Mutating an antibody Fv against an HTH-like domain protein

The target is an HTH-like domain-containing protein from Bacteroidota: MYNNAPPKKLVVMIHLFGIQYSEEVRKAGLKEVVAAAGLSHHLQAELNKGVNLGEYVIVRDPWKSRS

The starting Fv, numbered sequentially along each chain, is: VH: QVQLPESGPRLVKPSETLSLTCSVSGESSPDDPYVWTWIRQHPGKGLEWIGNIFDNGDTNYSPSLKTRLTISIDTSKNQFYLRLNSATAADTAVYYCARATPLEDDDDDSQYHIVVWGQGTTVTVSS VL: DIVMTQSPLSLPVTPGEPASISCRSSQSLLDAFGFNHLDWYLQKPGQSPQLLIYLASNRVSGVPDRFSGSGSGTYFTLKISRVEAEDVGVYYCMQFLKAPDTFGQGTKVEIK

All structures and effects described here come from computation, and none has been measured in an experiment.

1. Q: What happens with heavy D58L and light F35S?

A: Predicted affinity decreases sharply, so the starting design remains the template, the best design so far. Heavy Asp58 in CDR-H2 only grazes target Leu30 and Gln44, and light Phe35 in CDR-L1 only grazes target Pro7. The candidate has no reliable pose, and such faint contacts do not explain so large a loss.

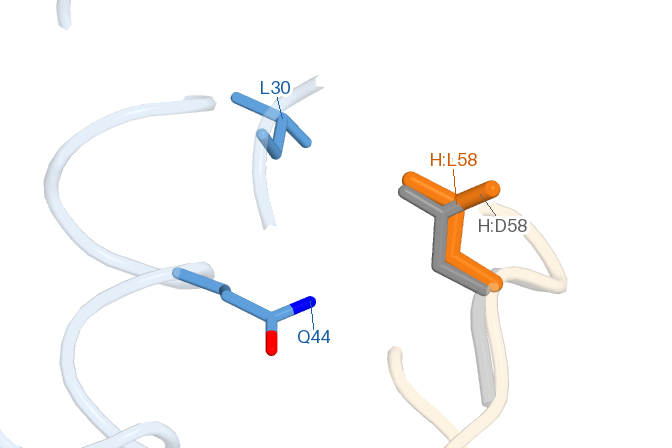
Heavy D58L overlaid on the template's pose near target Leu30 and Gln44, with the old side chain gray, the new one orange and target residues blue. In every panel, a dashed line is a polar contact in that particular model; the text follows the consensus of the predictions, so the two can differ.

2. Q: How does the template respond to heavy N52I and light A99K?

A: There is a large decrease in predicted affinity. In the template, heavy Asn52 in CDR-H2 hydrogen-bonds to target His41, and light Ala99 in CDR-L3 rests against the same histidine. Isoleucine's side chain cannot make that bond, and lysine brings length and charge. Either could unsettle the site, but the candidate's placement is too uncertain to tell.

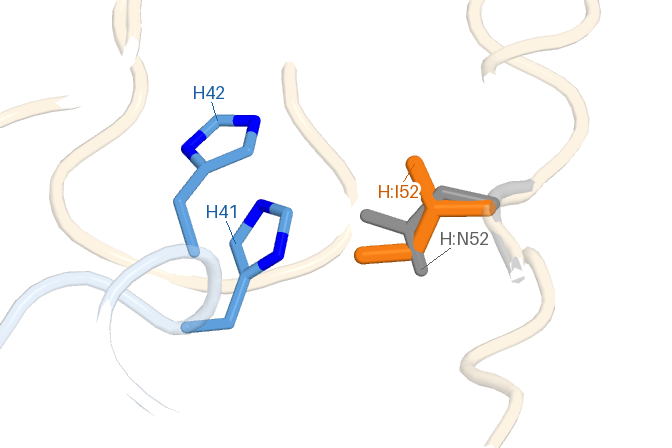
Heavy N52I overlaid on the template's pose, with target His41 and His42.

3. Q: What do two tyrosines in CDR-H2, heavy N56Y/T59Y, do?

A: Predicted affinity is essentially unchanged, and the template stays. Heavy Tyr56 keeps the asparagine's contact with target Asn48 and also reaches target Leu30, while heavy Asp58 gains a hydrogen bond to target Gln44. Heavy position 59 bonds to target Lys31 through its backbone, which tyrosine does as threonine did. This edge seems to accept large rings without rewarding them.

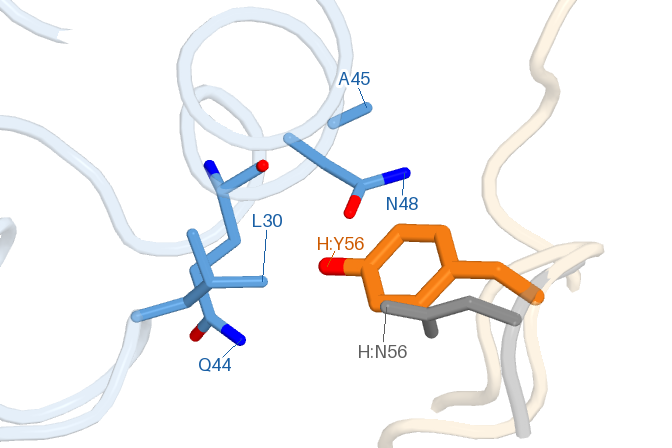
Heavy N56Y with target Leu30, Gln44, Ala45 and Asn48.

4. Q: And heavy D107Y/S110V, in CDR-H3?

A: The candidate about equals the template in predicted affinity and is not kept. Heavy Val110 lies against target Leu10 and Val11, where serine met only Val11. Heavy Asp107 brushes target Lys8, whereas its replacement finds no lasting partner. The extra hydrophobic contact brings no net benefit in this pairing.

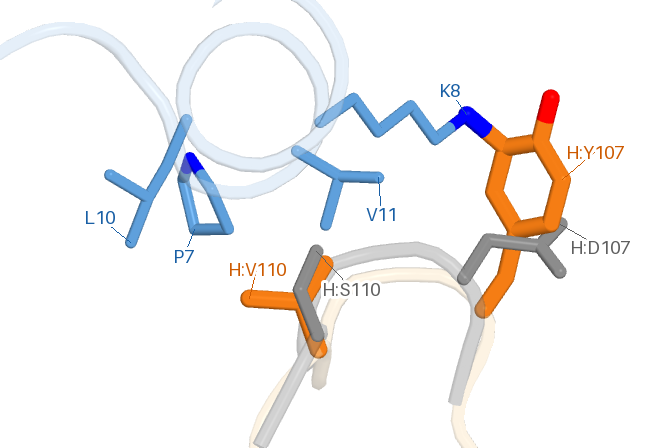
Heavy D107Y/S110V with target Pro7, Lys8, Leu10 and Val11.

5. Q: What if heavy D107Y is paired with light A99H?

A: Predicted affinity decreases steeply. No dependable pose emerges to show what becomes of the template's contacts, heavy Asp107 with target Lys8 and light Ala99 with target His41. Since D107Y was tolerated in candidate 4, suspicion falls on A99H, whose ring may crowd target His41.

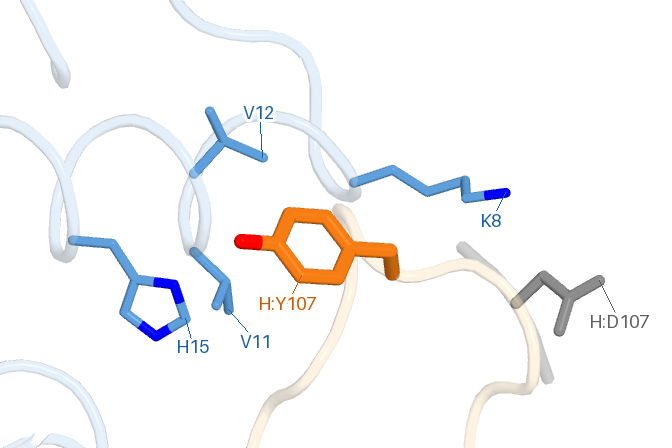
Heavy D107Y overlaid on the template's pose, with target Lys8, Val11, Val12 and His15.

6. Q: What follows from replacing two aspartates, light D31Y/D101R?

A: A large decrease in predicted affinity follows, with no settled pose. Light Asp31 in CDR-L1 merely skims target Gly38, but light Asp101 in CDR-L3 both hydrogen-bonds to target His41 and packs against it. Arginine exchanges a short, negative acceptor for a long, positive donor, which makes it the likelier cause.

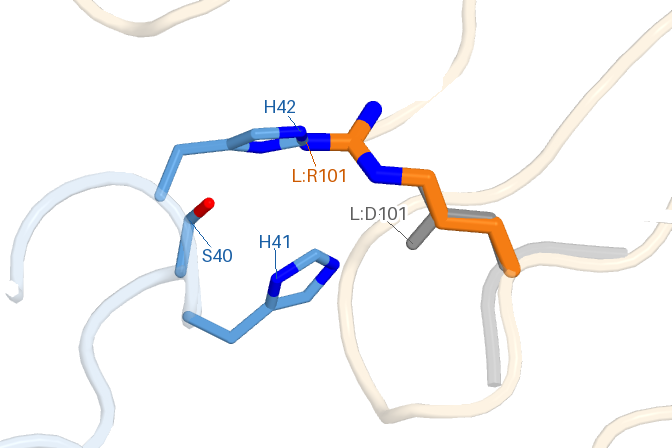
Light D101R overlaid on the template's pose, with target Ser40, His41 and His42.

7. Q: How do heavy D107W and light A99N fare?

A: Predicted affinity decreases, and the complex cannot be modelled with confidence. Tryptophan puts bulk where heavy Asp107 lightly met target Lys8, and asparagine puts a polar amide where light Ala99 met target His41. Three polar replacements at light 99 have now accompanied losses, suggesting a preference for nonpolar contact, though none came alone.

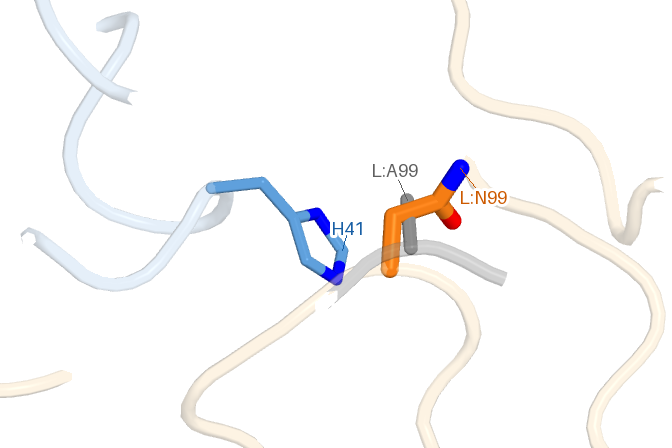
Light A99N with target His41.

8. Q: What is the effect of two serines, heavy V35S/N56S?

A: Predicted affinity decreases greatly. In the template, heavy Val35 in CDR-H1 sits against target His42, and heavy Asn56 against target Asn48. Serine is smaller than both and lacks valine's nonpolar surface, so lost packing is a plausible reason, although the candidate has no trustworthy pose to confirm it.

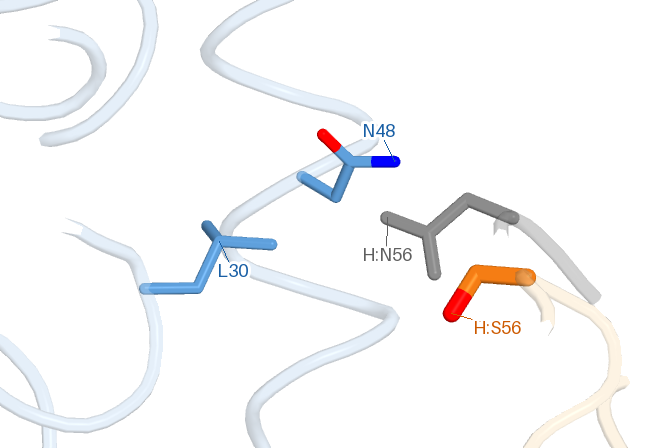
Heavy N56S with target Leu30 and Asn48.

9. Q: Where does heavy D58S/Y112H lead?

A: It leads to a decrease in predicted affinity and an uncertain pose. Heavy Asp58 has only marginal contacts, but heavy Tyr112 in CDR-H3 lies across target His42, Leu43 and Glu46 and hydrogen-bonds to that glutamate. Histidine is also aromatic and polar, yet may be too short to do both jobs.

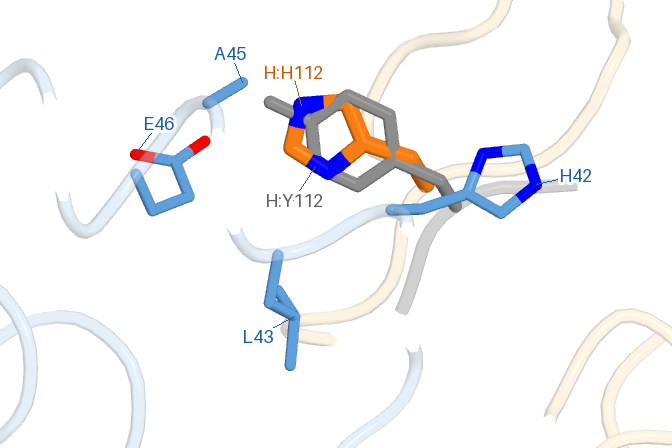
Heavy Y112H with target His42, Leu43, Ala45 and Glu46.

10. Q: What about heavy Y34W with light D101F?

A: Predicted affinity decreases, and the binding mode is unresolved. Heavy Tyr34 in CDR-H1 has no consistent target contact, so tryptophan there might act through loop shape. Phenylalanine at light 101 offers packing surface but cannot replace aspartate's hydrogen bond to target His41.

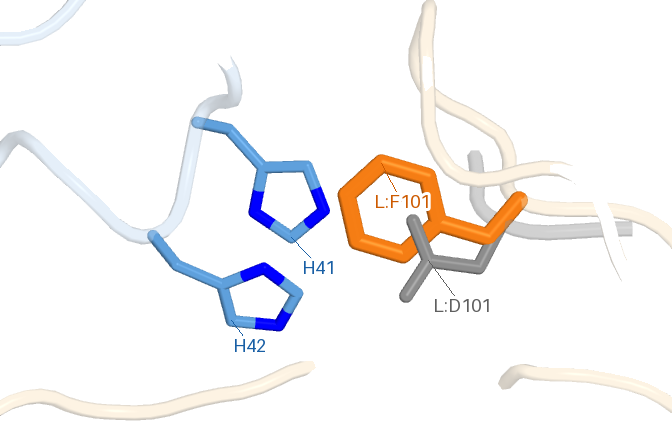
Light D101F overlaid on the template's pose, with target His41 and His42.

11. Q: What does heavy F54R/Q111L do?

A: It decreases predicted affinity by a wide margin. The template's heavy Phe54, in CDR-H2, covers target His42, Gln44 and Ala45, while heavy Gln111 in CDR-H3 only grazes target Leu10, Ser40 and Leu43. A flexible, charged arginine is probably a poor substitute for a flat ring on this helix, though no reliable pose shows it.

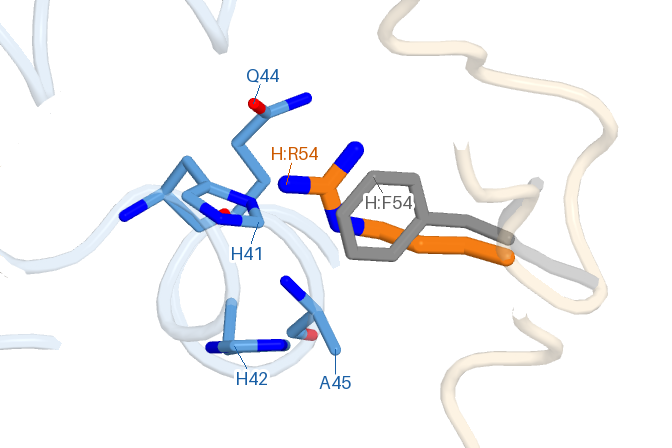
Heavy F54R overlaid on the template's pose, with target His41, His42, Gln44 and Ala45.

12. Q: How does the design take heavy F54G and light F96Y?

A: Predicted affinity again decreases sharply, and the pose is in doubt. Both phenylalanines touch target His42 in the template. Glycine removes the heavy-chain ring altogether, while tyrosine adds a hydroxyl to the one in CDR-L3. Losing the ring is the more obvious cost, but the two effects cannot be separated.

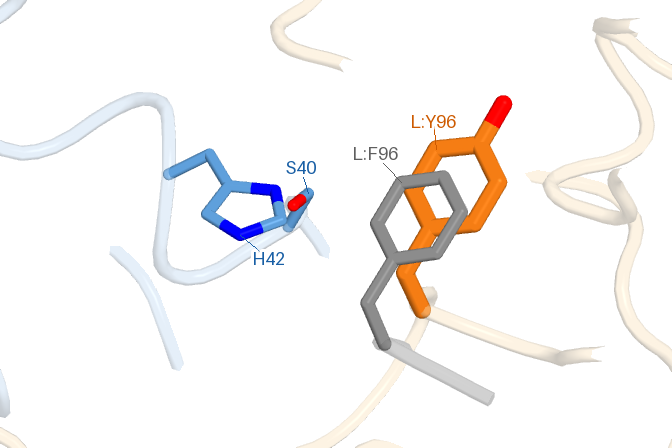
Light F96Y with target Ser40 and His42.

13. Q: What comes of heavy P33S and light A99V?

A: Predicted affinity increases, and this candidate becomes the template. Light Val99 packs against target His41 as alanine did. Heavy Ser33 in CDR-H1 just reaches target Ala45 and Lys49, where proline had no regular contact. Valine may add nonpolar surface without the polarity or reach of lysine, histidine and asparagine, and serine may relax its loop. Either could account for the gain.

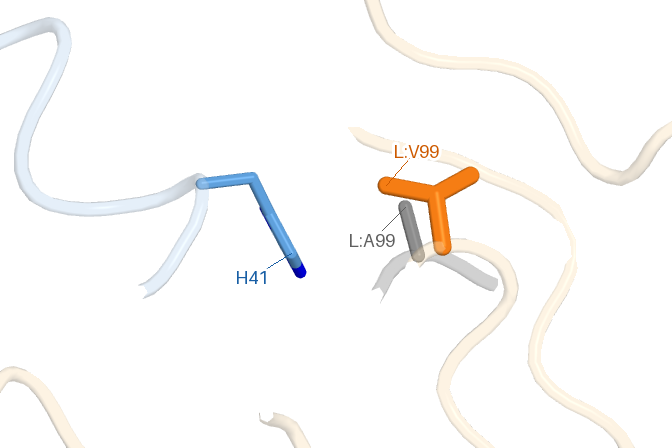
Light A99V with target His41.

14. Q: On this template, what does light H37M/F96P do?

A: It increases predicted affinity, and both mutations are carried forward. Light Met37 in CDR-L1 touches target Ser40 more lightly than histidine did. Light Pro96 keeps the backbone hydrogen bond to target Ser40 but gives up phenylalanine's packing on Ser40 and His42. Light Asp101 also stops packing on target His41, though their hydrogen bond remains.

In exchange, light Ala32 packs on target Gly38 and forms a main-chain hydrogen bond with it, and light Leu97 meets target Leu39. Removing two rings may let the light chain settle closer to this target loop.

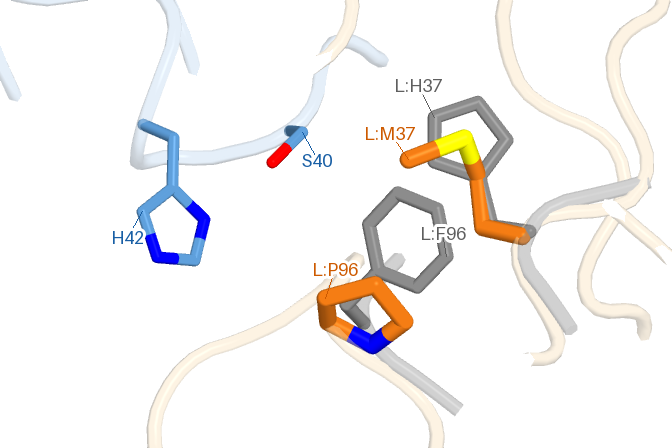
Light H37M/F96P with target Ser40 and His42.

15. Q: What happens with heavy N60A and light D101N?

A: A large decrease in predicted affinity results, without a reliable pose. In the template, heavy Asn60 in CDR-H2 hydrogen-bonds to target Gln44, and light Asp101 to target His41. Alanine removes the first bonding group, and asparagine takes the charge from the second. Every replacement of light Asp101 has accompanied a loss, hinting that the carboxylate matters, but each had a partner mutation.

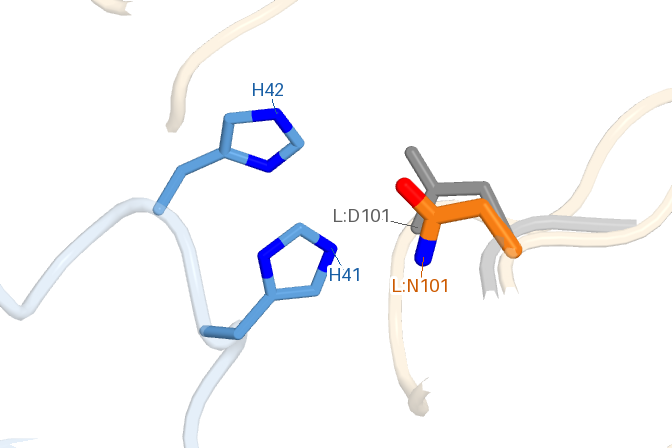
Light D101N overlaid on the template's pose, with target His41 and His42.

16. Q: And heavy F54T/D108N?

A: Predicted affinity decreases strongly. Heavy Thr54 retains only target Ala45 from phenylalanine's patch, losing His42 and Gln44. In CDR-H3, heavy Asp108 packs on target Pro7 and Lys8, whereas asparagine only skims these and Pro6, with no charge to attract the lysine. Light Pro96 gains a backbone hydrogen bond to target His42, but light Leu97 loses target Leu39. Together with the arginine and glycine results, this suggests that heavy 54 needs its ring.

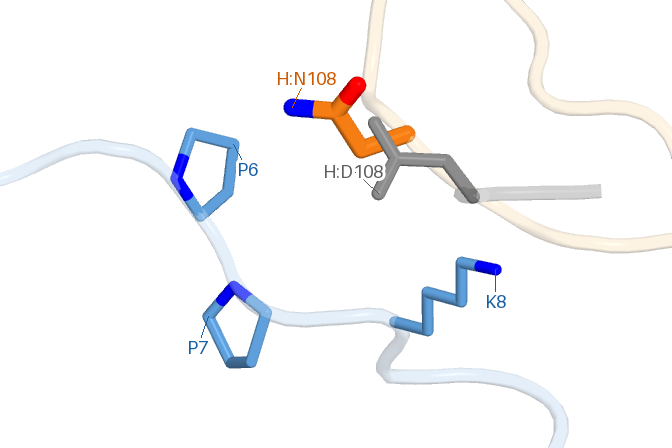
Heavy D108N with target Pro6, Pro7 and Lys8.

17. Q: What is the result of heavy S110G and light A32S?

A: Predicted affinity increases, making this the new template. Light Ser32 in CDR-L1 keeps alanine's main-chain bond with target Gly38 and trades its packing there for hydrogen bonds to the backbone of target Ala37 and Gly38. A small hydroxyl suits exposed backbone at a helix end. Heavy Gly110 only brushes target Val11 and Leu43, where serine packed on Val11. The new bonds are an appealing explanation, but glycine's flexibility may also help.

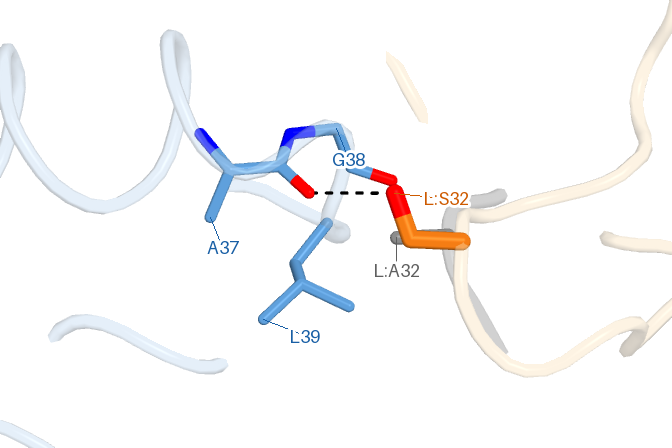
Light A32S with target Ala37, Gly38 and Leu39.

18. Q: What if light S32A/P96F restores two starting residues?

A: Predicted affinity decreases, so the template stands. Light Ala32 packs on target Gly38 and keeps the main-chain bond, but serine's additional bonds vanish. Light Phe96 still bonds to target Ser40 and regains target His42, which also picks up packing from heavy Ala100 and a backbone bond from heavy Tyr112. However, light Leu97 loses both its packing on target Leu39 and its main-chain bond with target His41. The grip along the target loop appears to be worth more than extra contact at His42.

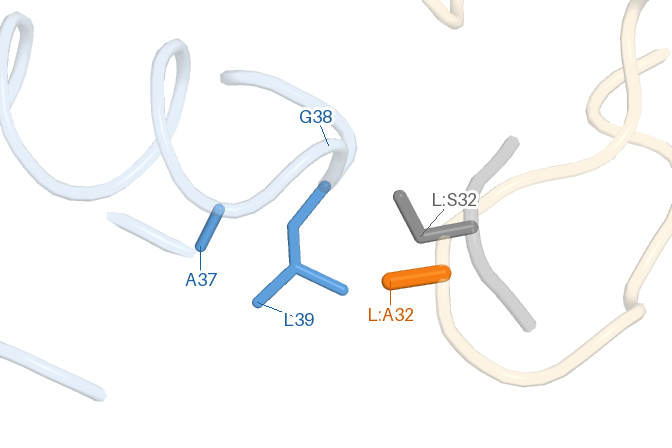
Light S32A with target Ala37, Gly38 and Leu39.

The best design is candidate 17, carrying heavy P33S/S110G and light A32S/H37M/F96P/A99V. Its predicted affinity is far above that of the starting design, and its modelled interface is moderately confident.

Its sequence is: VH: QVQLPESGPRLVKPSETLSLTCSVSGESSPDDSYVWTWIRQHPGKGLEWIGNIFDNGDTNYSPSLKTRLTISIDTSKNQFYLRLNSATAADTAVYYCARATPLEDDDDDGQYHIVVWGQGTTVTVSS VL: DIVMTQSPLSLPVTPGEPASISCRSSQSLLDSFGFNMLDWYLQKPGQSPQLLIYLASNRVSGVPDRFSGSGSGTYFTLKISRVEAEDVGVYYCMQPLKVPDTFGQGTKVEIK

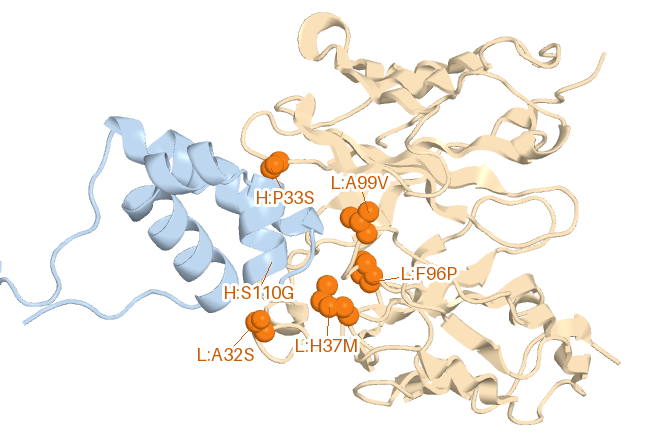
The whole final complex, with the target pale blue, the binder pale orange and side chains that differ from the start shown as orange spheres.

What does this target want from a binder? The predictions favor an interface centered on target Ala37 through Glu46, although paired mutations leave each residue's share an inference. Target His41 takes hydrogen bonds from heavy Asn52 and light Asp101, with a compact nonpolar valine at light 99. The adjoining helix favors aromatic cover from heavy Phe54 and Tyr112, with heavy Val35 against target His42, and hydrogen bonds from heavy Tyr112 to target Glu46 and heavy Asn60 to target Gln44.

Along the target loop, the predictions favor a close backbone fit: serine at light 32, proline at light 96 alongside methionine at light 37, and hydrophobic light Phe33 and Leu97 against target Leu39. Near the target's N-terminus, heavy Asp109 bonds to the backbone of Lys8, Lys9 and Leu10, and heavy Gln111 packs on Leu10, while heavy Gly110 between them needs no side chain.

The predictions argue against removing the ring at heavy 54, shortening heavy Tyr112, placing polar or charged side chains at light 99, or giving up the hydrogen-bonding groups that face target His41 and Gln44. Extra bulk at the edges, as tried at heavy 56, 59 and 107, brings no predicted gain.